# Editing a minibinder against the flagellar rod protein FlgC

The target is flagellar basal-body rod protein FlgC from Pseudomonadota.

Target sequence: MQLSTNMSIQDVIAFGLKHEKARVEAASYNIAIANVALPHKDASSVLQVKTHPNFLNDIKNNVYLDNVANFKTRSAYEPNHPLADSKGMVFYPEINTATEMATLVSASRAYDANIRIFNSIKDMTAKAYEIGK

Starting binder: DDDDDDDDIVKRILKLLKKLLKKIKKVVKKLEESGDSSDEIIAELRKISKKLFDKMFDSLEDKISS

Here is the predicted structure of the unmutated complex.
Amino acid sequence: MQLSTNMSIQDVIAFGLKHEKARVEAASYNIAIANVALPHKDASSVLQVKTHPNFLNDIKNNVYLDNVANFKTRSAYEPNHPLADSKGMVFYPEINTATEMATLVSASRAYDANIRIFNSIKDMTAKAYEIGK
Amino acid sequence: DDDDDDDDIVKRILKLLKKLLKKIKKVVKKLEESGDSSDEIIAELRKISKKLFDKMFDSLEDKISS
């Protein structure tokens, strides 16, 4: 069983905070690149949040942004575009901006809730250490 | 409702998204003129995004913790 009760409450909250920040950035980036032309249909530009397979060993490095493998693209006929192929086609990431916007809002609110808790716990821990030194 | 939602995290993040869109437009326009590789364009866009969001998150975390 990989579930462990050895993680501190601070570790759980820090993981949640990092996860929601990554979700906010990934969603914002994906919305922003929705209309950025790709060099070819196979170029990877869409981001997703990933977790490290060995979550419990390194909480600082357990969440990161990576490119989506096998993402879909859409094409448009724009023969004068600098990135147009020999048939005049330009490729764009196929991004559902409504879904990304929903993720952006949800992650933003979760971040706000977590940052308030995280900073309160961090401040209390720092003060306790200072007192006990 | 408050007239000025300075503390609304969603509004702050949407404002940052708008700024990111403007910066991305400028970078794409410059690189289309040069004909540079789209991998370089994507790398630069990711760098811009990371810088903007890291700066905002660091500011929010410092402000609340102080």

All structures and binding effects described here come from computation rather than measurement.

## S38P

Swapping in S38P is predicted to leave binding to FlgC about as strong as before. Serine and proline at this helix 2 position both rest against target P39, so the more rigid residue appears to add little. The starting design remains the current lead.

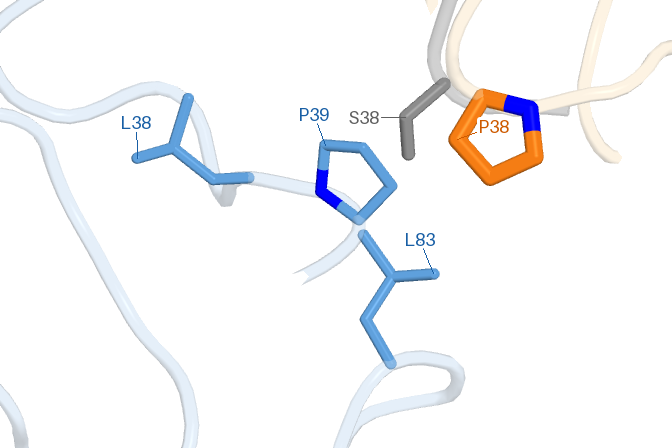
S38P near target L38, P39 and L83, with the old side chain in gray, the new one in orange and target residues in blue. These views use one predicted model apiece and draw its polar contacts as dashes; the text goes by what most predictions agree on, which may be fewer bonds.

## K50D

Variant K50D shows a large loss in predicted affinity and is set aside. Binder K50, in helix 2, has a backbone hydrogen bond with target E25, whereas the variant cannot be placed reliably on FlgC. Repulsion between the new aspartate and that glutamate is a plausible cause.

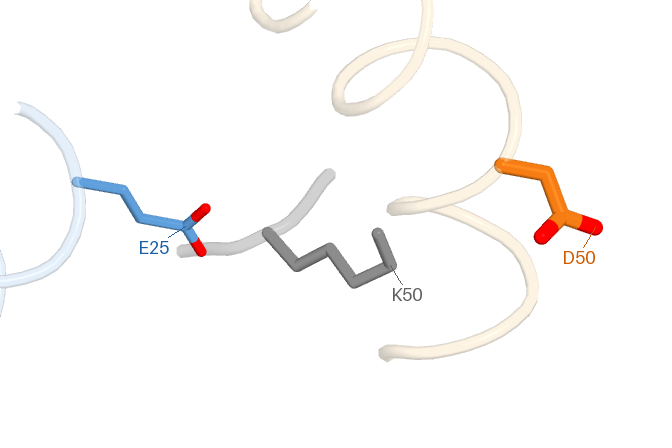
K50D beside target E25, with the variant overlaid on the earlier pose.

## L45V

Placed in the current lead, L45V shifts predicted binding favorably and is carried forward. The helix 2 leucine only grazes target Y29, I33 and V36, while valine settles against Y29 and I33. The shorter, branched side chain probably fits this hydrophobic patch more closely, although binder I24 loses contact with target A32.

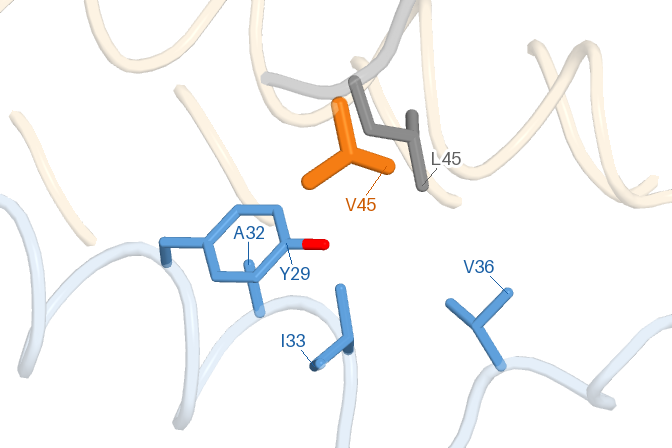
L45V with target Y29, A32, I33 and V36.

## V10I + R46M + F53S

Against the current lead, V10I + R46M + F53S likely loses on binding by a wide margin and is discarded. In the lead, helix 1 residue V10 meets target S108 and R109. On helix 2, R46 lies against target Y29 and L47, and F53 covers target V24 and S28. The candidate has no dependable pose. Removing the aromatic ring could leave a gap, but the effects of the edits cannot be separated.

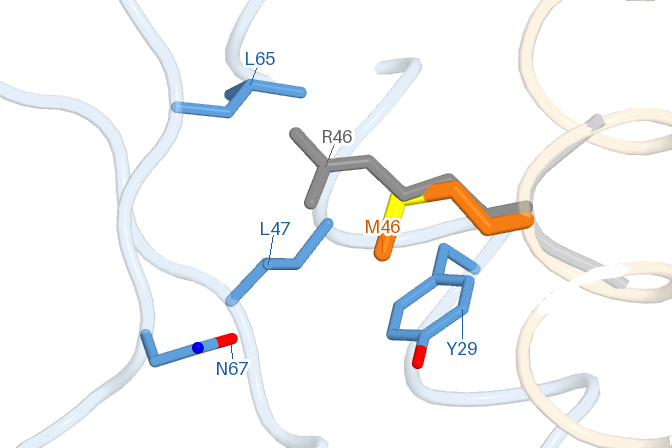
R46M with target Y29, L47, L65 and N67.

## D36V + F57R + I64T

The D36V + F57R + I64T variant is predicted to bind far worse and is dropped. Binder D36 lies in a loop without lasting target contact. On helix 2, however, F57 rests on target K21, V24 and Y111, and I64 on target I115. The variant's placement is uncertain. Making both hydrophobic residues more polar may be responsible, particularly with an arginine near target K21.

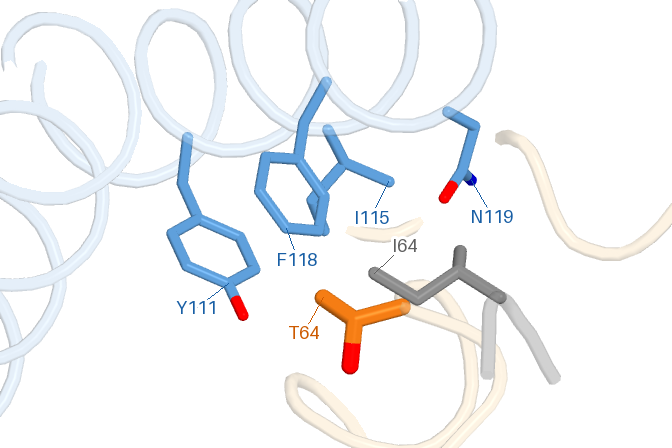
I64T with target Y111, I115, F118 and N119.

## I9R

Swapping in I9R is expected to make a stronger binder, and this candidate becomes the current lead. The helix 1 isoleucine lies against target Y111 and D112. Arginine gives up Y111 but forms a salt bridge with D112, while also touching the similarly charged target R116. A polar partner probably suits the aspartate better. Neighboring contacts change too: binder L14 gains target V105 and S108, while binder I13 loses target V24, L104 and S108.

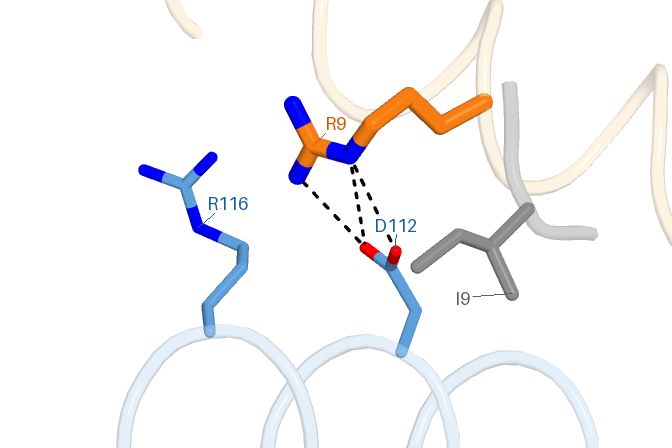
I9R with target D112 and R116, with the old binder overlaid on the new pose.

## I24L + I42K + K50R

Variant I24L + I42K + K50R brings a large gain in predicted affinity and is adopted. On helix 1, L24 keeps the contact with target A32. On helix 2, R50 only brushes target E25, as the lysine did.

The clearest change is at position 42, also in helix 2. Isoleucine simply touches target S45, whereas lysine lies along target Y29 and hydrogen-bonds to S45 and the backbone of target A43. Its long chain and polar tip seem suited to this mixed surface. Binder R46 also gains a salt bridge with E25, and binder D54 no longer sits close to that like charge. The gain can be assigned only to the combination.

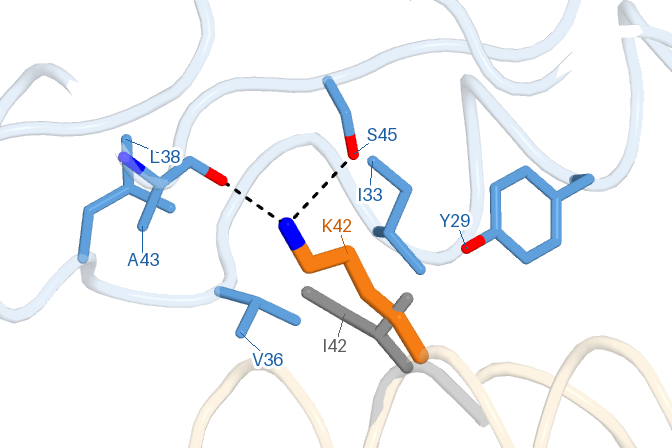
I42K with target Y29, I33, V36, L38, A43 and S45.

## L21V + K63M + S66N

In the current lead, L21V + K63M + S66N leaves predicted binding about where it was and is not retained. Helix 1 valine meets target S28 and I31 just as leucine does. Position 63, in helix 2, has no persistent contact with either side chain, and the terminal asparagine loses only a faint touch on target K122. The tie is consistent with these modest changes.

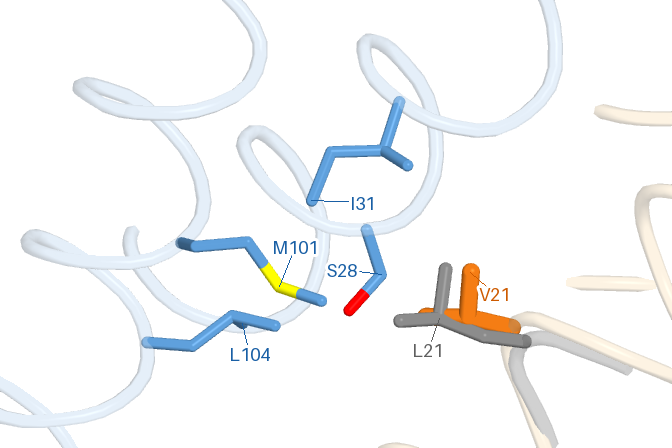
L21V with target S28, I31, M101 and L104.

## V10S + L17I + S65M

Against the current lead, V10S + L17I + S65M likely wins on binding and takes its place. On helix 1, S10 preserves valine's contacts with target R109 and D112, while I17 keeps target V24 and adds L104. In the binder's tail, S65 scarcely reaches target K122, but methionine lies against target L17, I115 and F118. Covering this hydrophobic patch is a plausible source of the gain, though no candidate tests it alone.

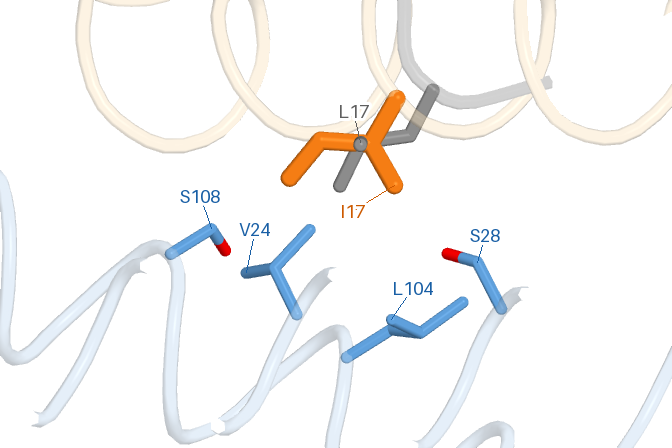
L17I with target V24, S28, L104 and S108.

## F57Q

The F57Q variant is predicted to bind much more weakly and is rejected. The helix 2 phenylalanine spans target K21, V24 and Y111, while glutamine retains only Y111. Helix 1 also loses contacts, including binder I13 with Y111 and binder L14 with target L104. A new salt bridge from binder D54 to K21 does not compensate. This single edit suggests that the large nonpolar ring anchors the interface.

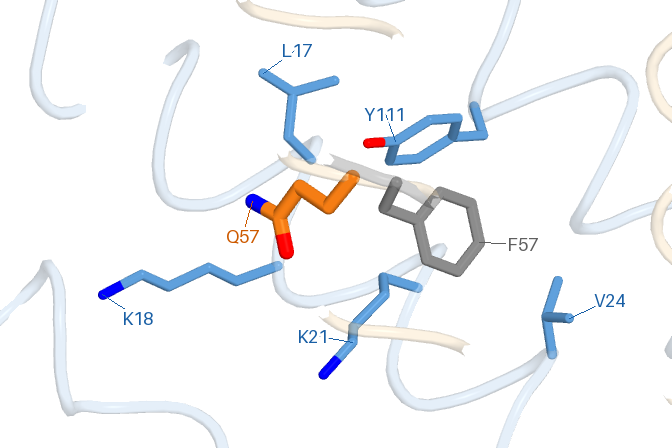
F57Q with target L17, K18, K21, V24 and Y111.

## S10E + R46I + R50K

Swapping in S10E + R46I + R50K is predicted to leave a far weaker binder, so the current lead stands. In the lead, helix 1 residue S10 touches target R109 and D112. On helix 2, R46 rests on target Y29 and L47, and R50 grazes target E25. No trustworthy pose emerges for the candidate. Glutamate might be repelled by D112, or isoleucine might lack arginine's reach. Lysine at 50 is a less likely cause, since earlier leads carry it.

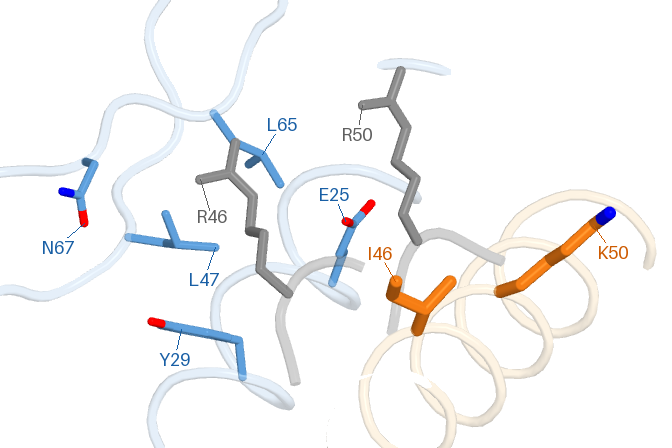
R46I and R50K with target E25, Y29, L47, L65 and N67, with the variant overlaid on the earlier pose.

## I17A

Variant I17A shows essentially no change in predicted affinity and is not carried forward. Shortening this helix 1 side chain loses target V24 but keeps L104. Meanwhile, binder L21 gains target A32, and binder S49 and R50 gain hydrogen bonds with target E25, the latter through the backbone. These adjustments may offset the loss, and bulk at position 17 appears dispensable.

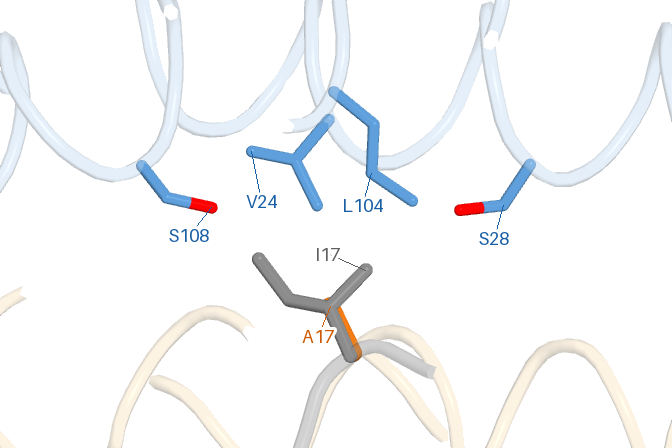
I17A with target V24, S28, L104 and S108.

## I13N + I41F + K42Y

Introduced into the current lead, I13N + I41F + K42Y shifts predicted binding sharply for the worse and is discarded. Helix 1 residue I13 meets target S108, Y111 and D112, and helix 2 residue I41 meets target V36. Neither replacement holds a steady contact. Tyrosine at 42 lies on target A32 and I33, giving up lysine's contact with target Y29 and its hydrogen bonds to target A43 and S45. The binder moves, and its R9 loses the salt bridge to D112. With both helices disturbed, no single edit can be blamed.

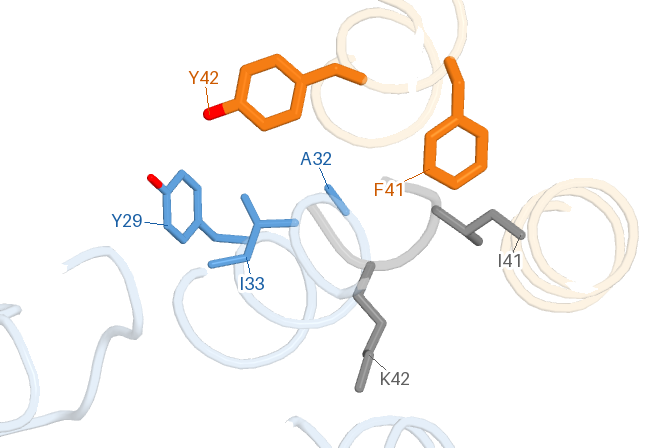
K42Y and I41F with target Y29, A32 and I33, with the old binder overlaid on the new pose.

## R9Q + K18Q + S66F

Against the current lead, R9Q + K18Q + S66F likely ties on binding, and the lead is unchanged. On helix 1, Q9 replaces the salt bridge to target D112 with a hydrogen bond and avoids the like charge of target R116, possibly an even trade. Position 18, in the same helix, only skims target M101 either way. At the terminus, the backbone hydrogen bond of position 66 moves from target K122 to N119.

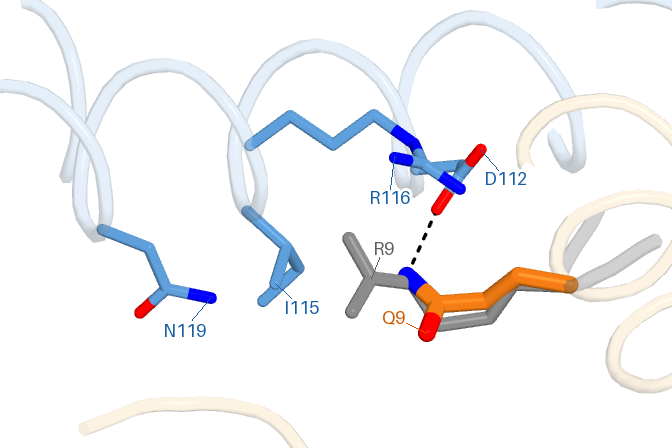
R9Q with target D112, I115, R116 and N119.

## S10N

The S10N variant is predicted to bind about as well as the current lead and is not adopted. This helix 1 asparagine keeps serine's contact with target R109 but loses D112. Binder I13 and L14 also lose target S108 and L104, respectively. The contacts do not explain why these losses cost so little.

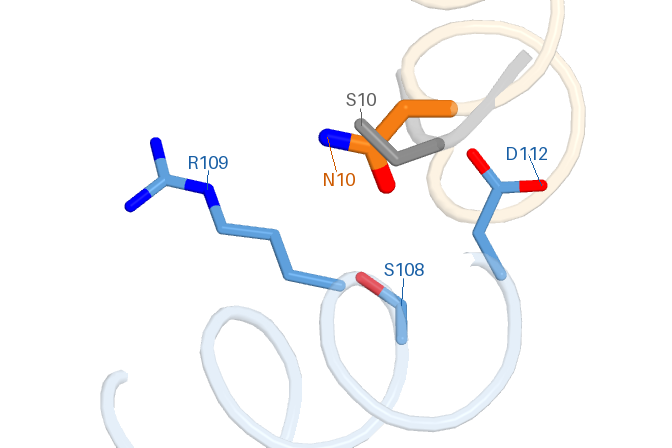
S10N with target S108, R109 and D112.

## R9H + F57V + S66Y

Swapping in R9H + F57V + S66Y is expected to weaken binding greatly, and the candidate is dropped. Helix 1 histidine makes a hydrogen bond to target D112 in place of the salt bridge, and the terminal tyrosine loses the backbone hydrogen bond to target K122. On helix 2, V57 keeps target Y111 but loses K21 and V24. F57Q alone produces the same contact losses and a large predicted drop, making F57V the most likely cause.

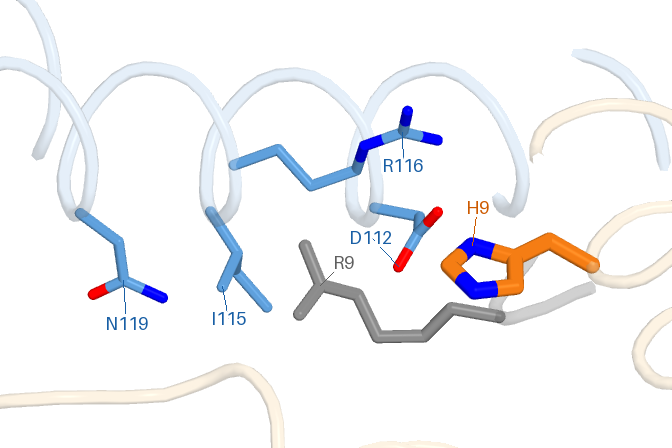
R9H with target D112, I115, R116 and N119.

## The resulting design

The best design carries I9R + V10S + L17I + I24L + I42K + L45V + K50R + S65M. It is predicted to bind far better than the starting binder, and its interface is modelled with confidence.

Final binder: DDDDDDDDRSKRILKLIKKLLKKLKKVVKKLEESGDSSDEIKAEVRKISRKLFDKMFDSLEDKIMS

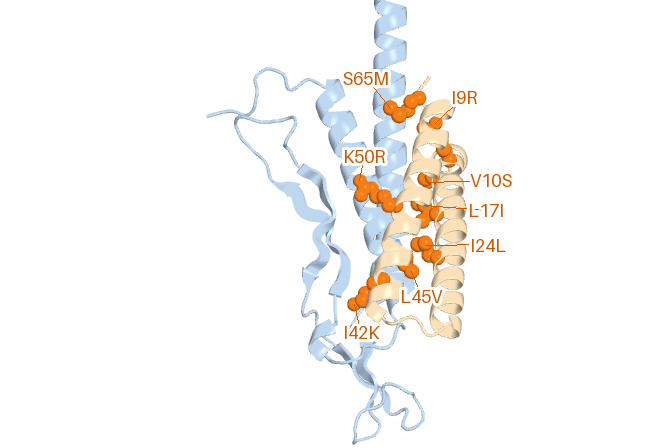
The final complex, with the target in pale blue, the binder in pale orange and side chains that differ from the start as orange spheres.

## What FlgC wants from a binder

The predictions favor a broad hydrophobic face with polar groups at selected sites. The strongest evidence is for phenylalanine at binder position 57, across target K21, V24 and Y111, and for the compact valine at 45, against target Y29. Position 9 appears to prefer a polar partner for target D112, either arginine or, on less direct evidence, glutamine.

Combined edits support lysine at binder position 42, hydrogen-bonding to target A43 and S45, and methionine at 65, covering target L17, I115 and F118. Binder I13, I41, R46, F53 and I64 are worth retaining, although they are replaced only alongside other edits. Binder E61, which forms a salt bridge with target K21, is untested. Positions 17, 21, 38 and 63 tolerate the substitutions tried, and position 10 accepts small, uncharged side chains.

The predictions argue against smaller or polar replacements for binder F57, against aspartate at 50 near target E25 and, more tentatively, against glutamate at 10 near target D112.